Client: The target is a chitin-binding type-3 domain-containing protein from Lachnospiraceae: MSDSDIAVAAYTINLANVTAEPVFHPTGGTYSSEQSVVLSCATSGAVIRYTTDGSTPNSSSPIYSDPIKVASTTTIKAYATASGMNDSAVVSATYTINKDDIYPAWTPNIAYKAGDIVSYNGKNYKCIQAHTSLAGWEPSNVPALWQLQ

My starting minibinder is: QSHFDFDKDMKKIREKVAAKSDDPEFQKKVEAAYNEIMELEKSGSIPPPETLMEKGFSYDEIMELYDKALESMAKQ

Predicted starting complex, target first:
């Protein structure tokens, strides 16, 4: 058996003995709303353990059983184990949540009251003083009337 | 500090914005926007300049605020 044959055999055996890495659905990234993150593992009978605080998971970490609600910026780390197999590597996904504004979009020709909150260009602004909005008075242009939140 | 005189200073703004184009349709839109701003101020639907000055906005900032409104409305 050549050294090349031994190296191939060792590599093949090592892959067969290692639990598949968990896969994140959806993948990590930037989202405009709360995400429901599903973990899966291609190894039959695998147990997935995870963290949501960015720490490295271990055998005391929670077992994945239900989709993970991600309502604010979160890093999930996970690994999988299976009987008779080596543990998978720890994998990581970061979800940046830029929540969609629940506030109405700023619009010209609307009578706003002090304390009203609007969305404009991905940011929220609070009306400082009651007024009818005008074209040209977009919240980012008029700190006299709108306070960035 | 300079005092913002709504009648006189809005006329200056109207002239400045109107000078940006000789197009008769643009001239009509500038006049329509000017009249609308004057009516909104009269009805109390926009803050008077005195209120803005009390909140610490300068004469030049107030001039820019109304200049931007007039020009933007005239371009709609």
């Amino acid at each position: 058996m050549s050294d090349s044959d031994i190296a191939v055999a060792a590599y093949t055996i090592n892959l067969a003995n290692v639990t598949a890495e968990p896969v994140f659905h959806p993948t990590g990234g930037t989202y405009s709303s709360e995400q429901s993150v599903v973990l899966s593992c291609a190894t039959s009978g695998a147990v997935i353990r995870y963290t949501t605080d960015g720490s490295t998971p271990n055998s005391s970490s929670p077992i994945y059983s239900d989709p993970i609600k991600v309502a604010s910026t979160t890093t999930i780390k996970a690994y999988a184990t299976a009987s008779g197999m080596n543990d998978s590597a720890v994998v990581s996904a970061t979800y940046t949540i830029n929540k969609d504004d629940i506030y109405p979009a700023w619009t010209p020709n609307i009578a706003y009251k002090a304390g009203d909150i609007v969305s404009y260009n991905g940011k929220n602004y609070k009306c400082i003083q009651a007024h009818t909005s005008l074209a040209g008075w977009e919240p980012s242009n008029v700190p006299a009337l709108w306070q960035l939140q | 500090q300079s005092h913002f005189d709504f009648d006189k200073d809005m006329k200056k703004i109207r002239e400045k914005v109107a000078a940006k184009s000789d197009d008769p349709e643009f001239q009509k839109k500038v006049e329509a926007a000017y009249n609308e701003i004057m009516e909104l101020e009269k009805s109390g639907s926009i803050p008077p300049p005195e209120t803005l000055m009390e909140k610490g906005f300068s004469y030049d900032e107030i001039m820019e605020l109304y200049d931007k409104a007039l020009e933007s409305m005239a371009k709609q």

Consultant: Every structure and outcome we discuss is a model's prediction, with no experimental measurement behind it.

Client: Should I expect L65E in the binder to boost binding?

Consultant: No, expect a decline. L65, in helix 4, rests against target W137 and V142, and its backbone hydrogen-bonds to W137. With glutamate there is no reliable bound pose, plausibly because a charge is costly to bury against those nonpolar side chains.

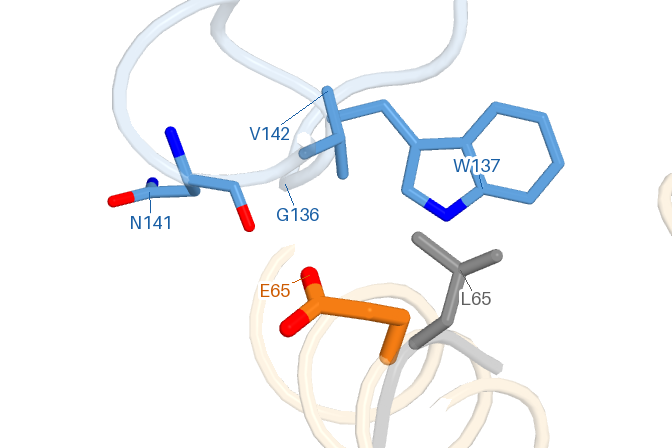
L65E is overlaid on the earlier pose, with the old side chain gray, the new one orange, and target residues including W137 and V142 blue. Throughout, dashed lines are the polar contacts of just the one model drawn; the discussion ignores those that don't recur across predictions.

Client: Is complex formation favoured or disfavoured by L65H?

Consultant: Disfavoured, by prediction, and again the placement is uncertain. Histidine is usually neutral, so charge is probably not the whole problem. Its flat, polar ring may be a poor substitute for leucine against target W137 and V142.

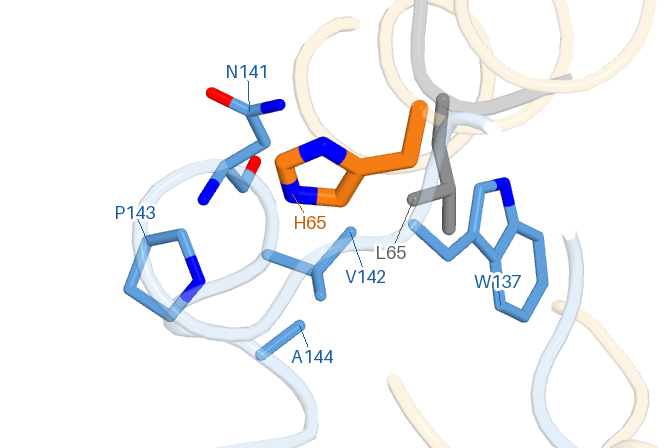
L65H is shown with target W137, N141 and V142.

Client: Which direction does affinity move with S72T?

Consultant: Downward, in the model. Binder S72, also in helix 4, touches target A135, while the threonine candidate has no dependable pose. The extra methyl group might crowd that contact, or branching near the backbone might strain the helix.

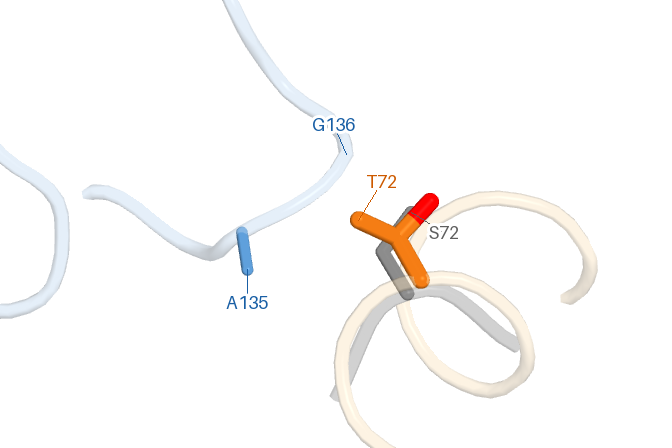
S72T appears beside target A135 and G136.

Client: Can I order Y66R without worrying about losing binding?

Consultant: No, binding is predicted to drop. Binder Y66 lies against target W137 from helix 4. Arginine can pair with aromatic rings in principle, but this candidate cannot be placed confidently, suggesting that tyrosine's ring suits the spot better.

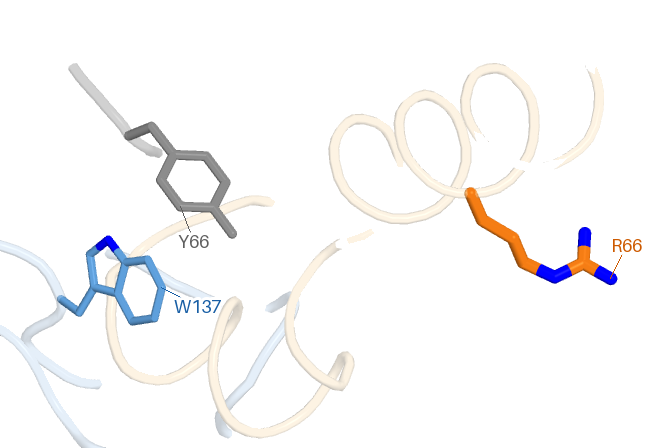
Y66R is overlaid on the earlier pose beside target W137.

Client: Should I expect Y66W+A69Y to leave binding intact, or change it?

Consultant: Expect a change for the worse. In the incumbent, still your starting design, both residues touch target W137, and A69 also meets target L134. Enlarging both leaves no trustworthy pose. Crowding along helix 4 is plausible, though neither mutation can be blamed separately.

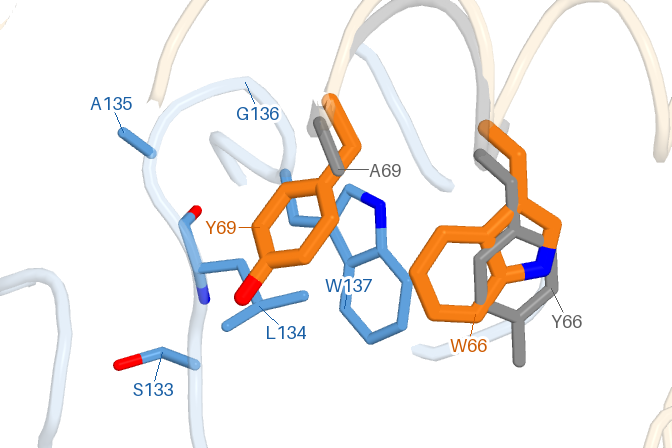
Y66W+A69Y is overlaid on the earlier pose near target L134 and W137.

Client: Would A69I+Q76Y boost binding?

Consultant: No, a decline is predicted. Binder A69 sits against target L134 and W137, while the terminal Q76 only grazes target A135. Both replacements add bulk, but with the new arrangement uncertain, I cannot separate their effects.

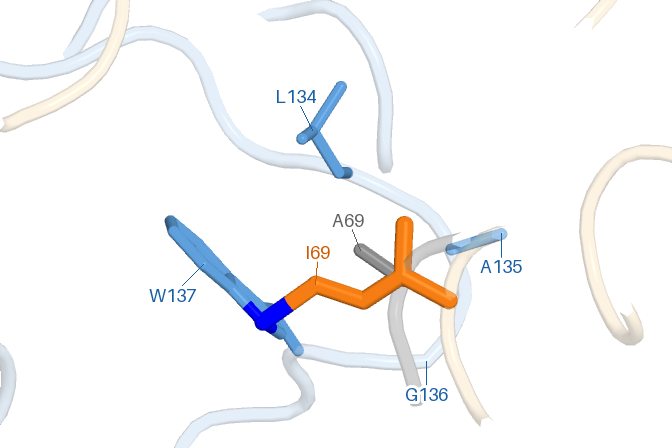
A69I is shown with target L134, A135 and W137.

Client: Does A69W alone favour or disfavour the complex?

Consultant: It disfavours it in the prediction, and no convincing pose emerges. Target L134 and W137 offer a hydrophobic surface, but alanine already reaches it. Tryptophan probably holds the helix too far away.

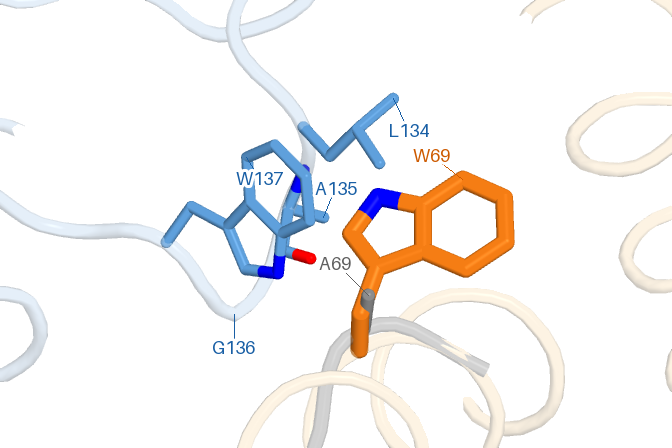
A69W is overlaid on the earlier pose near target L134 and W137.

Client: Which way does affinity go with A69N?

Consultant: Predicted affinity goes down, with no settled placement. Asparagine is larger and more polar than the alanine facing target L134 and W137. Every replacement so far at binder position 69 adds size, so I infer that room is limited. The starting design remains the incumbent.

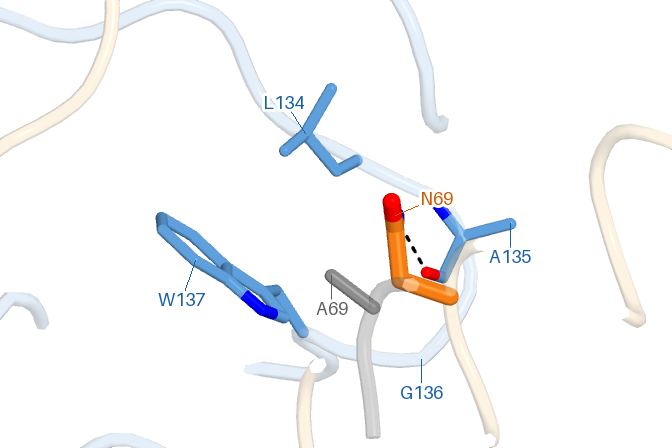
A69N appears with target L134, G136 and W137.

Client: Can I order T51Y without risking binding?

Consultant: Yes, predicted binding improves greatly. T51, in helix 3, only brushes target Q129. Tyrosine lies against Q129 and A144 and hydrogen-bonds to the A144 backbone, so its long ring and polar tip seem to span a gap that threonine cannot. Binder K55 also gains contact with target A144, and binder I46 trades target W137 for L134. This candidate becomes the incumbent.

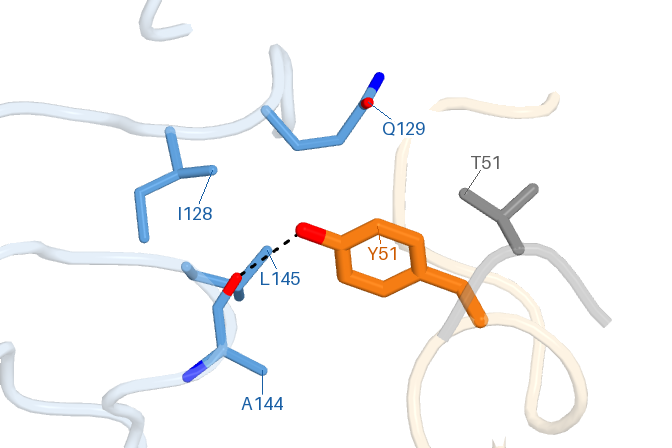
T51Y is shown with target Q129, A144 and L145.

Client: Would P47I+Y51E leave binding intact, or change it?

Consultant: Change it, much for the worse, according to the model. The binder's loop residue P47 nestles against target W137 and L145, and Y51 supplies the contacts just described. Replacing both leaves no credible pose. Losing either ring could matter, and this pair cannot tell us how much each does.

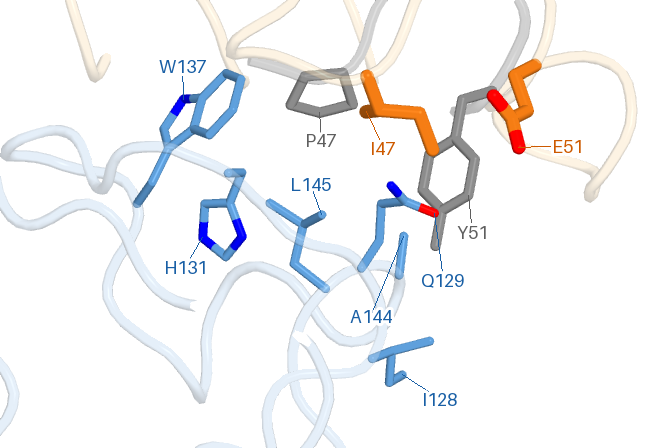
P47I+Y51E is overlaid on the earlier pose near target Q129, W137, A144 and L145.

Client: Should I expect a boost from M53E+F57M?

Consultant: Yes, a boost is predicted, and both mutations join the incumbent. Position 53, in helix 3, has no persistent target contact before or after. In the following loop, F57 presses on target A144, whereas methionine only skims it. Meanwhile binder I46 regains target W137, and Y51 adds target L145. The smaller residue at 57 may let its neighbours settle, but the direct contacts do not explain the gain, and neither mutation earns sole credit.

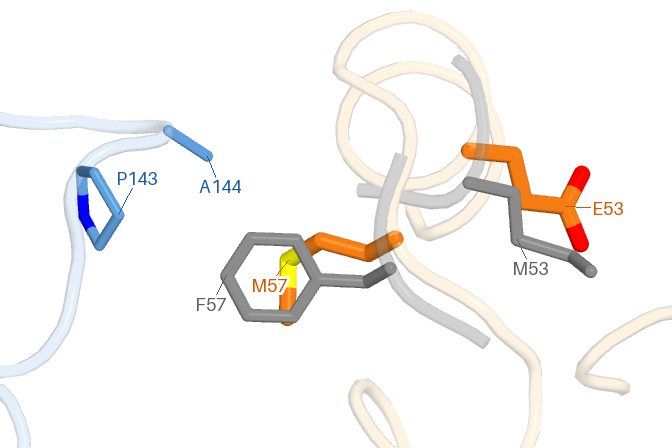
M53E+F57M is shown with target P143 and A144.

Client: Is complex formation favoured or disfavoured by Y51L?

Consultant: Disfavoured, the model says. Leucine keeps the contact with target Q129 but loses A144, L145 and the hydrogen bond to the A144 backbone. Elsewhere, binder M57 gains packing against A144, while target T132 gains a hydrogen bond from binder S45 and loses contact with binder L40. Hydrophobicity alone seems insufficient at 51 without tyrosine's reach and hydroxyl.

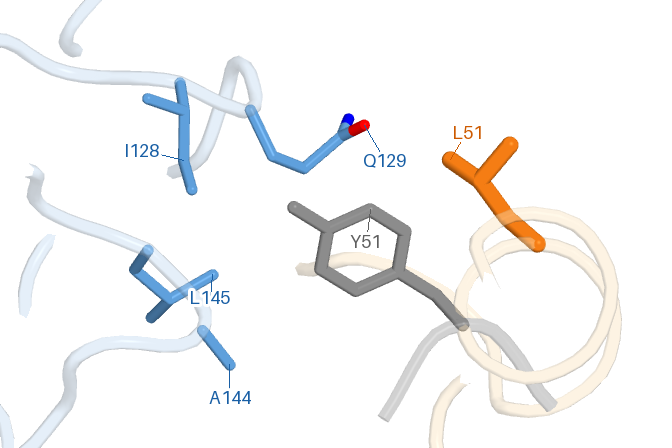
Y51L appears with target Q129, A144 and L145.

Client: Which direction does affinity move with L52A+M57L?

Consultant: Sharply downward, as computed. L52, in helix 3, lightly touches target A144, and alanine makes no lasting contact. L57 does settle against A144, but binder Y51 loses its hydrogen bond and its packing with target A144 and L145. That disruption may explain the fall, and either mutation could cause it.

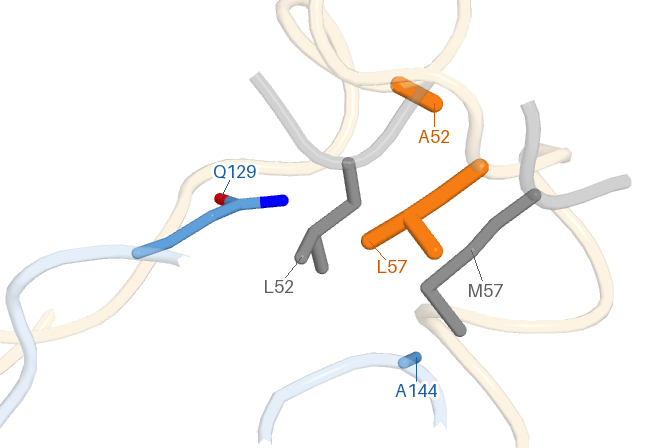
L52A+M57L is shown near target Q129 and A144, with the old binder overlaid on the new pose.

Client: Is P47R safe to order without losing binding?

Consultant: No, expect a large loss. Proline fits against target W137 and L145, whereas arginine contacts Q129 instead. Binder I46 picks up target T132, but binder Y51 and Q76 lose their packing against target A144 and A135, respectively. A long, charged chain appears ill suited to this compact nonpolar site.

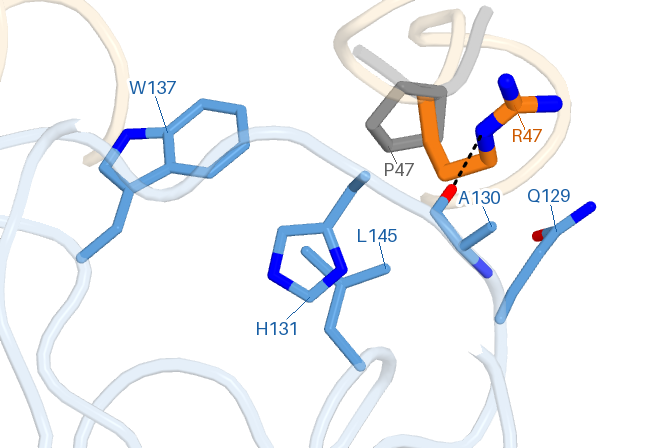
P47R is shown with target Q129, W137 and L145.

Client: Would P47A preserve binding, or change it?

Consultant: Predicted binding becomes far worse. Alanine retains target L145 but loses W137. That modest contact change does not fully explain so large a drop. Proline also restricts the backbone, so it may both fill the site and hold the binder's loop in shape.

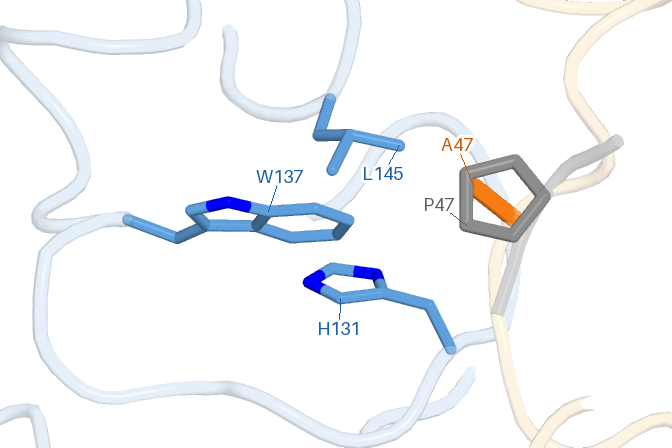
P47A appears beside target H131, W137 and L145.

Client: Should I expect L52F to boost binding?

Consultant: Yes, expect an improvement. Where leucine only grazes target A144, phenylalanine reaches W137, A144 and L145. Its broad ring probably fills that hydrophobic patch more completely. Binder P47 exchanges target W137 for H131 while keeping L145. L52F is carried into the incumbent.

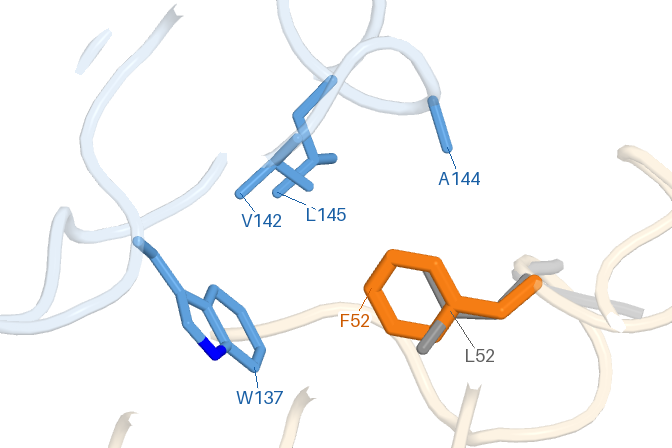
L52F is shown with target W137, A144 and L145.

Client: Does L65W+S72M favour or disfavour complex formation?

Consultant: It is predicted to disfavour it strongly. W65 keeps the backbone hydrogen bond to target W137, adds one to the N141 backbone, and touches N141, V142, P143 and A144. M72 reaches target G136 as well as A135. However, leucine's packing against W137 is gone. That loss may outweigh the added contacts, though the two mutations' effects cannot be separated.

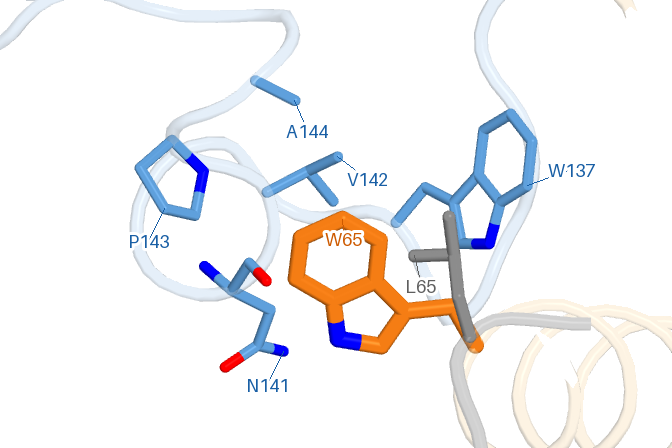
L65W appears with target W137, N141, V142, P143 and A144.

Client: With F52 now present, which way does P47R move affinity?

Consultant: Steeply downward again, in the prediction. Proline's packing against target H131 and L145 gives way to glancing contacts with A130 and H131, and the binder shifts. Y51's hydrogen bond moves from the backbone of target A144 to that of A130, and binder I46 loses target W137. Binder S45 swaps its backbone-to-backbone bond with target T132 for a different hydrogen bond to that residue. This supports the idea that proline positions its neighbours.

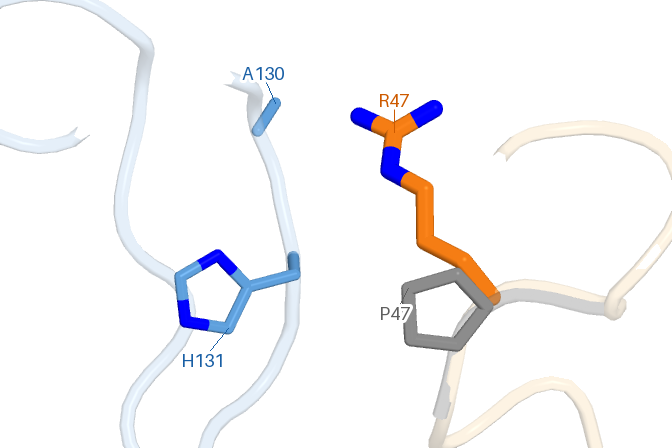
P47R is shown near target A130 and H131, with the old binder overlaid on the new pose.

Client: Can I order I46T without worrying about losing binding?

Consultant: Yes, predicted binding holds about steady. In the binder's loop, isoleucine touches target L134 and W137, while threonine keeps only W137. The L134 contact therefore seems dispensable at this position. With no clear gain, the incumbent keeps I46.

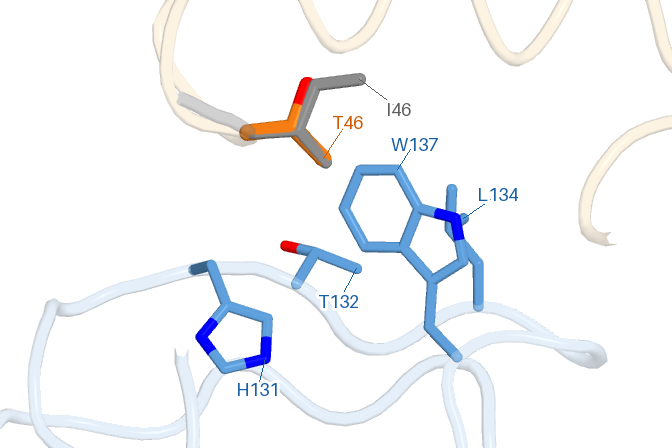
I46T appears with target L134 and W137.

Client: Which design comes out best overall?

Consultant: The one carrying T51Y+L52F+M53E+F57M. It has a confidently modelled interface and is predicted to bind far better than the start.

Its sequence is: QSHFDFDKDMKKIREKVAAKSDDPEFQKKVEAAYNEIMELEKSGSIPPPEYFEEKGMSYDEIMELYDKALESMAKQ

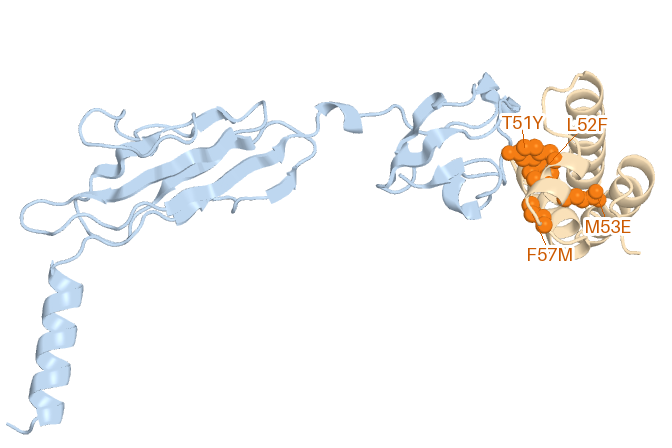
The whole final complex shows the target in pale blue and the binder in pale orange, with side chains that differ from the start as orange spheres.

Client: What does this target want from a binder?

Consultant: The predictions favour closely fitted, largely nonpolar coverage of target L134, W137, A144 and L145, supported by hydrogen bonds involving the backbone. On binder helix 3, that means tyrosine at 51, reaching target Q129, L145 and the A144 backbone, and phenylalanine at 52, spanning W137, A144 and L145. Binder E53 and M57 are supported only as a pair.

In the loop before that helix, they favour proline at 47 over alanine or arginine. Binder S45 pairs its backbone with target T132, and position 46 accepts isoleucine or threonine.

On helix 4, they favour the original residues: leucine at 65 and tyrosine at 66 against target W137, a small alanine at 69 against L134 and W137, and serine at 72 beside A135. Avoid charge at 65 or 66, histidine at 65, and extra bulk at 69 or 72. Larger aromatic side chains help at 51 and 52, where the originals scarcely reach the target, while residues that already fit closely are generally best left alone.